Student: An arginine on one of the target's helices meets several binder side chains at once. How does the rest of this 80-residue minibinder sit around it?

The target is ribosomal RNA small subunit methyltransferase G from Alphaproteobacteria: MNLVAASTLKDLWRRHMLDSAQLHRYIPKESRVLVDFGSGAGFPGLVLAIMGVPDVHLVESNQRKCAFLREAARVTHTHVTIHCGRAESLTPWPADVVTARALSSLSLLLEYAEPFLTPKTVCLFPKGRGVKEELMETQKTWKIAFDMLYSVTDTQGTILRLEAISRDRAC

The starting binder is: NKKEDEKLIKEFKSLIEQFEEVHKEVKNPELKKDIKELIRQEKKILREYPASELKPIIKLLKKILSLLETELEEEKARNR

Tutor: The binder's second and third helices reach from that arginine, the target's R14, across a hydrophobic patch to its R25. All structures and binding outcomes here are computed, not measured. Each variant is built on the running best and compared with it, and only improvements carry forward.

Student: How do Y49P and E71L together alter the interaction?

Tutor: It is predicted to be greatly diminished. Loop residue Y49 originally rests against the target's R25 and V152, while E71 in helix 3 grazes its R14. The variant has no reliable pose. Losing the aromatic ring may matter, but neither mutation is isolated.

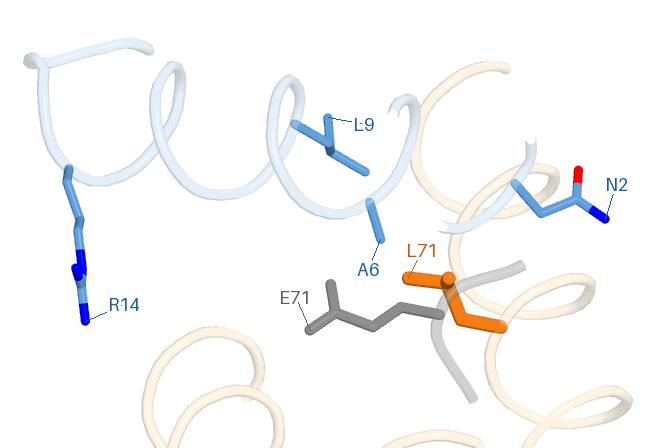
E71L is shown with the old side chain gray, the new one orange, and target residues N2, A6, L9 and R14 blue. Throughout, dashed lines are the polar contacts of just the one model drawn; the text counts only contacts that most of the models share.

Student: Does D34W with T70Y enhance binding?

Tutor: No, it reduces predicted binding. In helix 2, D34 forms salt bridges with target R14 and R15. Tryptophan instead contacts target L9, W13 and R14, hydrogen-bonding to W13's backbone, while binder L31 and L38 leave R14. Y70 in helix 3 only brushes target N2. Either mutation could contribute.

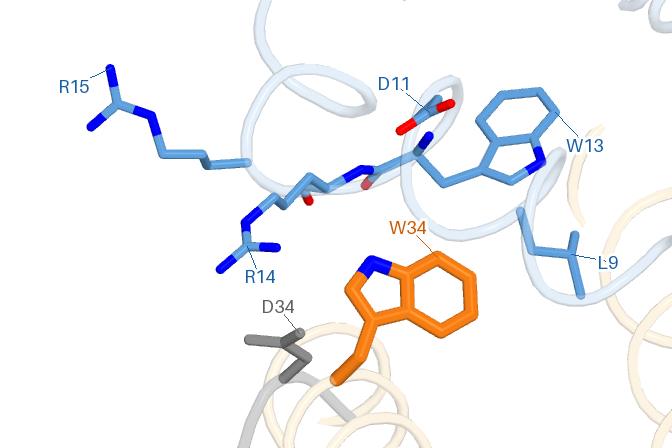
D34W is shown with target L9, W13, R14 and R15.

Student: What's the verdict on L60M?

Tutor: Unfavorable: weaker modelled binding. L60 in helix 3 nestles among target M17, V47, I50 and M51. Methionine reaches target A21 but loses V47 and I50, suggesting that branched leucine fills this patch better.

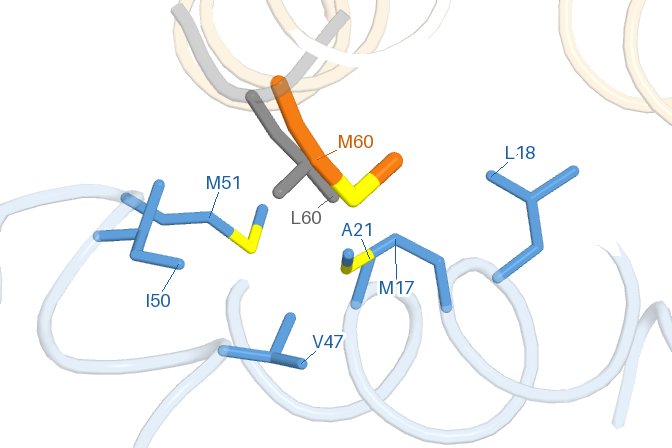
L60M is shown with target M17, A21, V47, I50 and M51.

Student: Would you expect L68Q to help engagement?

Tutor: No, predicted engagement is about the same. This helix 3 position keeps touching target R14 and adds a hydrogen bond to it, while binder L38 loses its R14 contact. The changes may cancel.

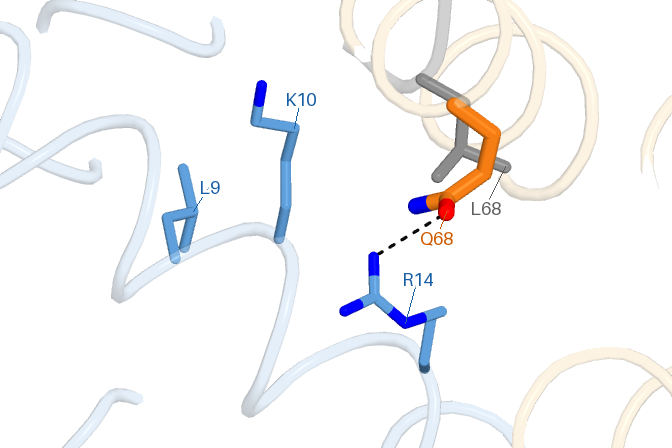
L68Q is shown with target L9, K10 and R14.

Student: What is the expected outcome of D34N?

Tutor: Binding is expected to stay much the same. Asparagine trades both salt bridges for contact with target W13, which binder I64 also meets, and binder L31 and L38 leave target R14. The negative charge therefore seems dispensable.

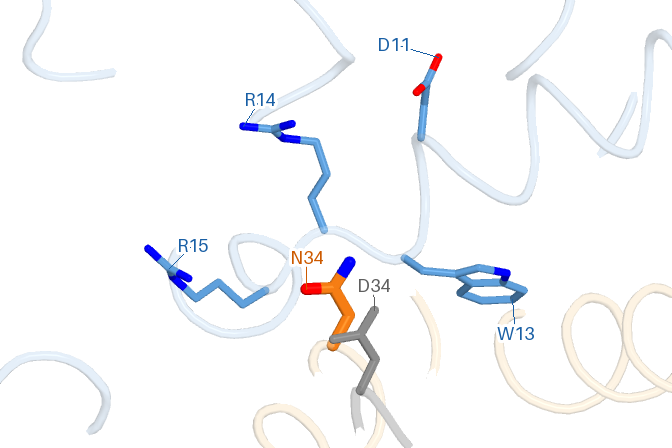
D34N is shown with target W13, R14 and R15.

Student: If we make E42I and Y49H, do we lose affinity?

Tutor: Yes, predicted affinity falls sharply. E42 in helix 2 only skims target L18, whereas Y49 lies against target R25 and V152. Histidine's smaller ring may cover them poorly, but with two mutations and no dependable pose, the cause is uncertain.

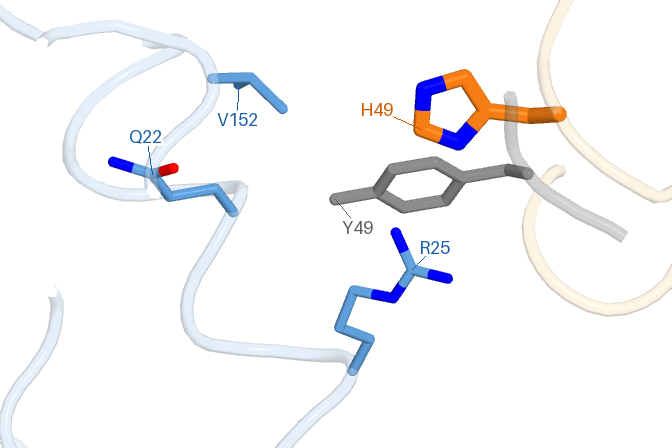
Y49H is shown with target Q22, R25 and V152.

Student: How does D34F alter the interaction?

Tutor: The modelled interaction is greatly diminished. Phenylalanine gives up the salt bridges to lie against target K10, W13 and R14. The binder shifts, its E30 pairing with target K10 and its L31 and L38 leaving R14. Since asparagine is tolerated, aromatic bulk is a likelier problem than lost charge.

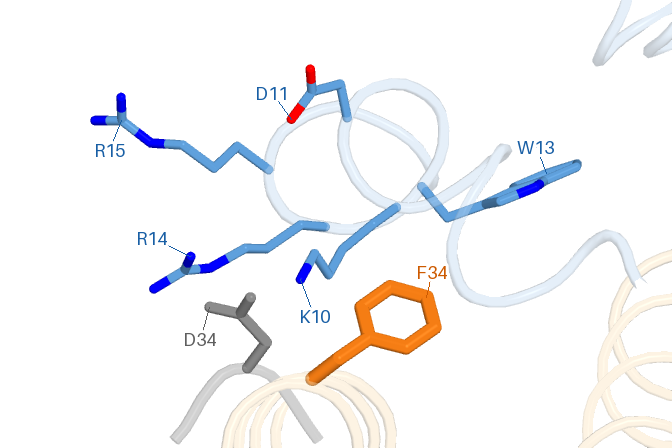
D34F is shown with target K10, W13, R14 and R15.

Student: Does E53R enhance binding?

Tutor: No, it severely reduces predicted binding. E53 in helix 3 forms a salt bridge with target R25. Arginine still touches R25 and hydrogen-bonds to its backbone, but probably turns charge attraction into repulsion.

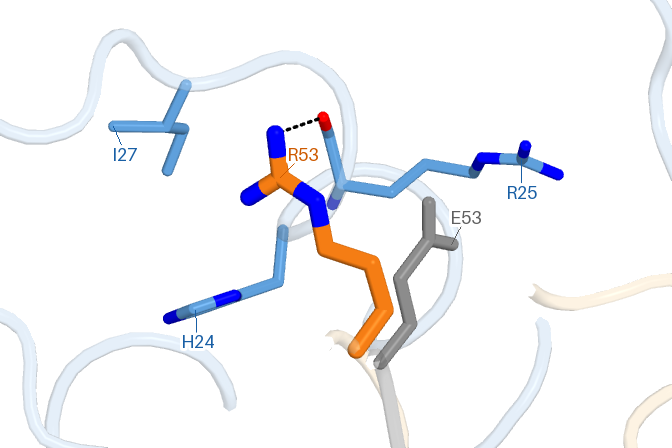
E53R is shown with target H24, R25 and I27.

Student: What's the binding verdict on K63F?

Tutor: Unfavorable: much weaker computed binding. K63 in helix 3 leans on target I50 and hydrogen-bonds to the backbone of target T76. Phenylalanine cannot make that bond and may be too broad here, though the variant's placement is too uncertain to tell.

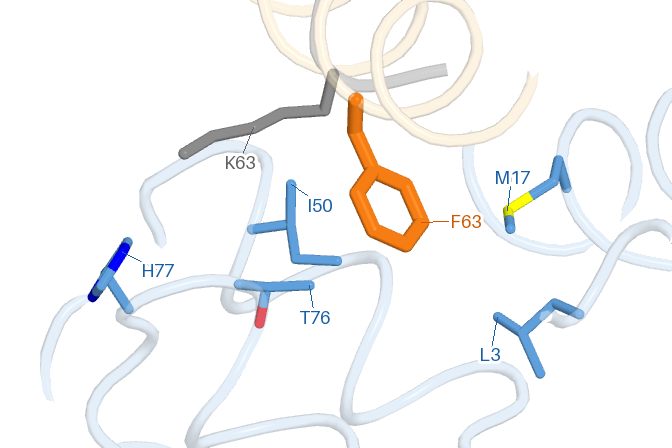
K63F is shown with target I50, T76 and H77.

Student: Would you expect P50S with L60R to help?

Tutor: No, the pair is expected to hinder engagement badly. Loop residue P50 scarcely reaches target R25, while L60 fills the hydrophobic patch. Burying a charge there is plausibly costly, but no trustworthy pose emerges, and the serine may contribute.

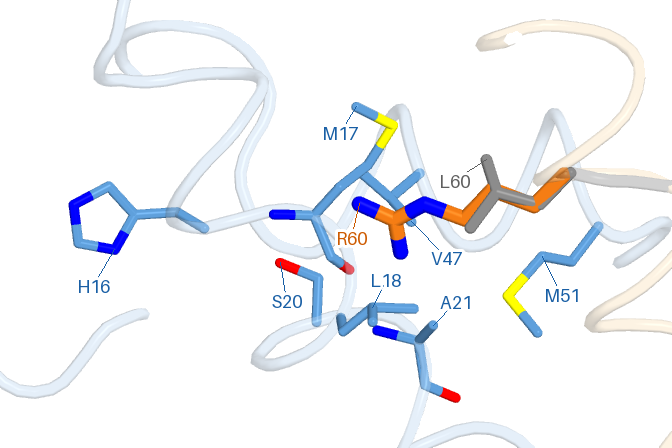
L60R is laid onto the earlier design's pose, near target M17, A21, V47 and M51.

Student: What outcome is expected for Q41K?

Tutor: Improved binding is predicted. Q41 in helix 2 rests on target L18. Lysine keeps that contact, adds target T153 and forms a salt bridge with target D19, so its long stem and positive tip both seem to suit the site. This becomes the running best.

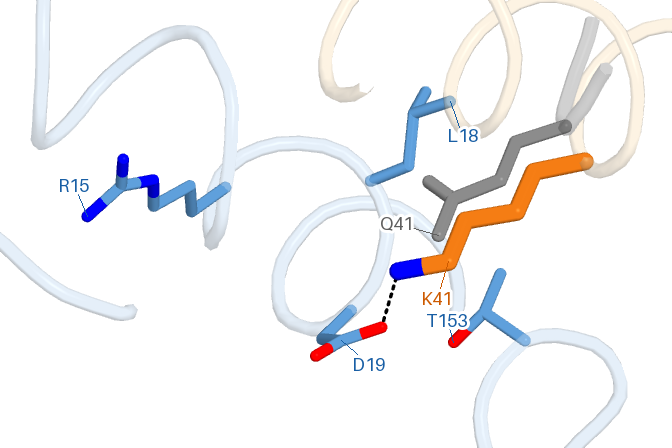
Q41K is shown with target R15, L18, D19 and T153.

Student: If we add P50L and K59E, do we lose affinity?

Tutor: No, modelled affinity is roughly kept. P50's faint contact with target R25 disappears, as do those of K59, in helix 3, with target I50, M51 and G52. Binder K63 loses its backbone hydrogen bond to the target, and binder E71 nears the like-charged target D11, apparently at little net cost.

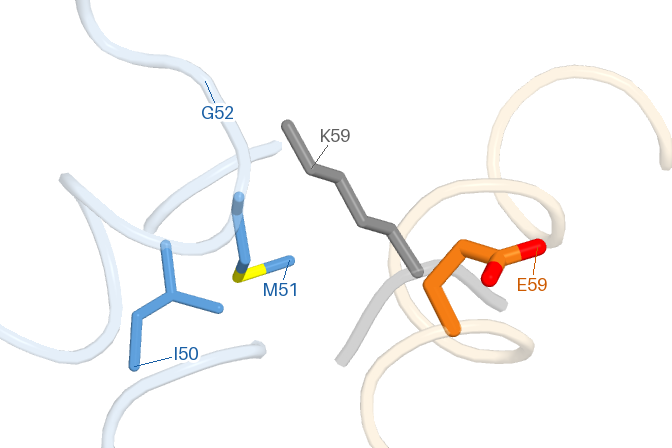
K59E is shown with target I50, M51 and G52.

Student: How does L38S alter the interaction?

Tutor: It leaves the predicted interaction essentially unaltered. In the running best, L38 in helix 2 sits against target L18. Serine hardly reaches it, suggesting that this contact contributes little.

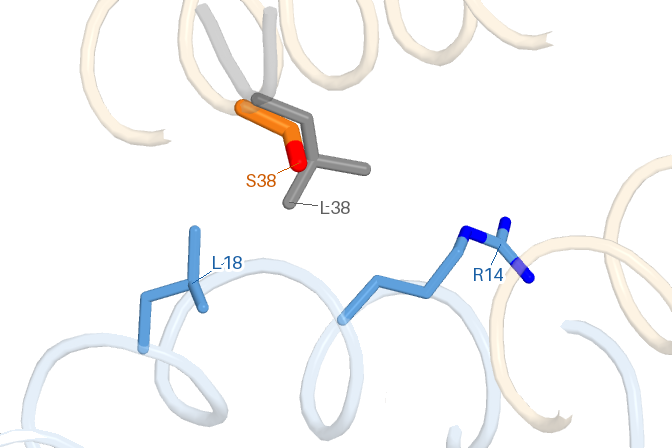
L38S is shown with target R14 and L18.

Student: Does L38T enhance binding?

Tutor: No, computed binding is about the same. Threonine only brushes target R14 and L18, while binder E74 picks up target L3. Again, a small polar residue seems acceptable in leucine's place.

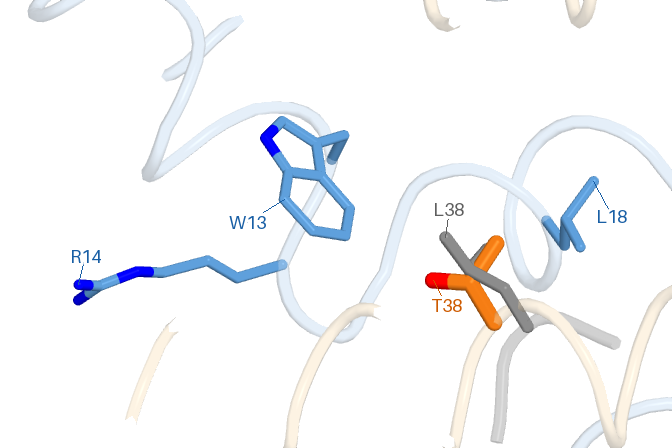
L38T is shown with target W13, R14 and L18.

Student: What's the verdict on K44E with L61F?

Tutor: Unfavorable: far weaker predicted binding. K44 in helix 2 touches target V152 and hydrogen-bonds to its backbone and to target Y150; L61 in helix 3 grazes target L18. Neither replacement holds a contact. Binder K41 also loses target D19 and T153, and binder L38 loses L18. That wider loosening may explain the drop, without singling out either mutation.

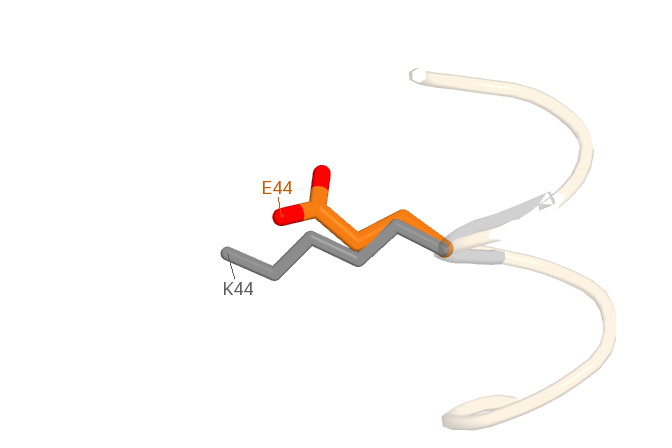
K44E is shown with the old binder laid onto the new pose and no target residue close enough to draw.

Student: Would you expect K44L with K59R to help engagement?

Tutor: Yes, the pair is predicted to help. L44 gives up lysine's hydrogen bonds and only skims target V152, which binder E48 now contacts. R59 turns a glancing contact into packing against target M51 and a hydrogen bond to its backbone. These gains may outweigh the losses, though credit cannot be divided. Both mutations join Q41K in the running best.

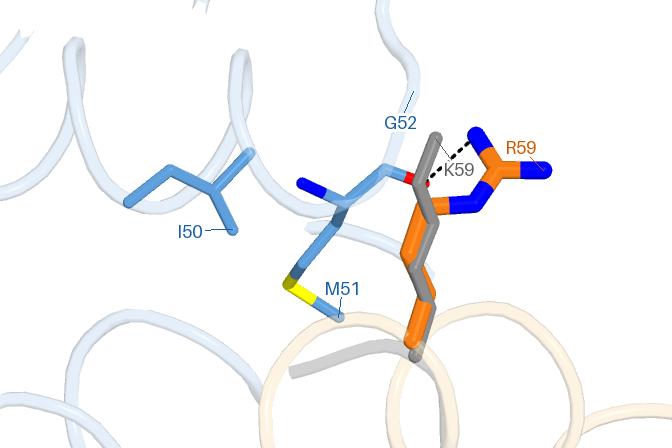
K59R is shown with target I50, M51 and G52.

Student: What is the expected outcome of E17A?

Tutor: Predicted binding is about unchanged. Neither side chain at this helix 1 position makes lasting contact with the target.

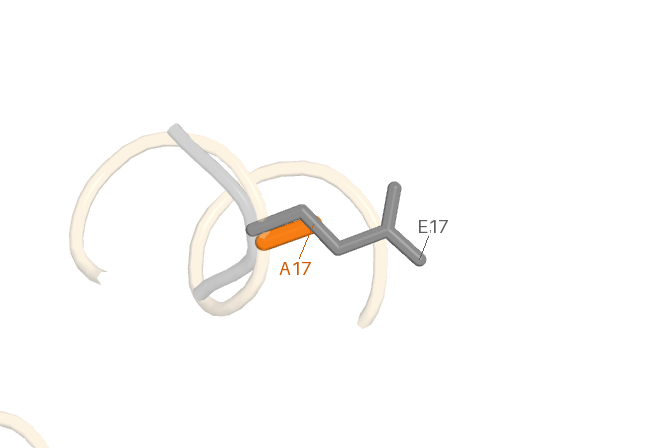
E17A is shown with no target residue close enough to draw.

Student: If we make Y49E, do we lose affinity?

Tutor: Yes, computed affinity falls steeply. Tyrosine's packing against target R25 and V152 gives way to a salt bridge with R25. Binder E53 loses its own bridge to R25 and hydrogen-bonds to target H24. The variant seems to swap one ion pair for another while sacrificing the ring.

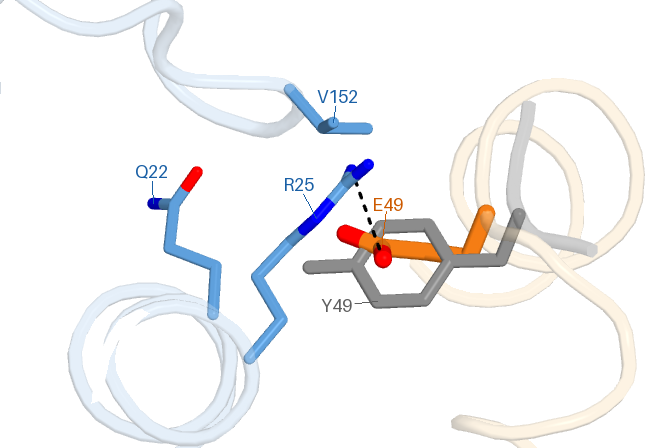
Y49E is shown with target Q22, R25 and V152.

Student: Which design is best overall?

Tutor: The one carrying Q41K, K44L and K59R, which has a confidently modelled interface and is predicted to bind far better than the start.

Its sequence is: NKKEDEKLIKEFKSLIEQFEEVHKEVKNPELKKDIKELIRKEKLILREYPASELKPIIRLLKKILSLLETELEEEKARNR

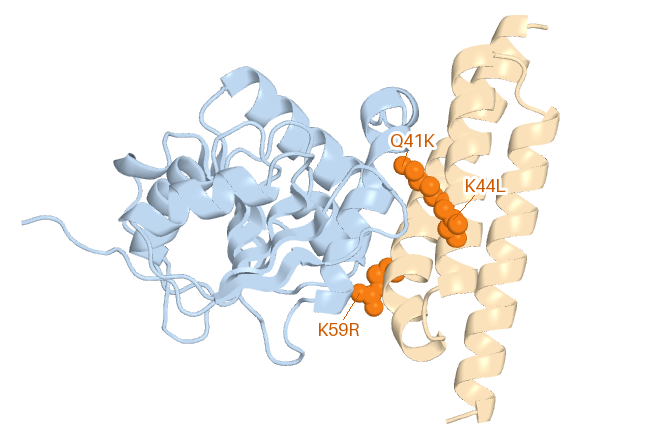
The final complex is shown with the target pale blue, the binder pale orange, and the Q41K, K44L and K59R side chains as orange spheres.

Student: So what does this target want from a binder?

Tutor: The predictions favor leucine at binder position 60, in the target's patch of M17, V47, I50 and M51. Around it, they favor tyrosine at 49 against target R25 and V152, an acid at 53 facing R25, lysine at 41 reaching target D19, and lysine at 63 beside target I50 and T76. Leucine at 44 and arginine at 59 are favored as a pair. Near target R14, position 34 accepts aspartate or asparagine, and 38 and 68 tolerate polar replacements.

They disfavor aromatic bulk at 34 or 63, methionine at 60, a positive charge at 53 and glutamate at 49. Other replacements of Y49, along with L60R and K44E, also look risky, though that evidence comes only from paired mutations.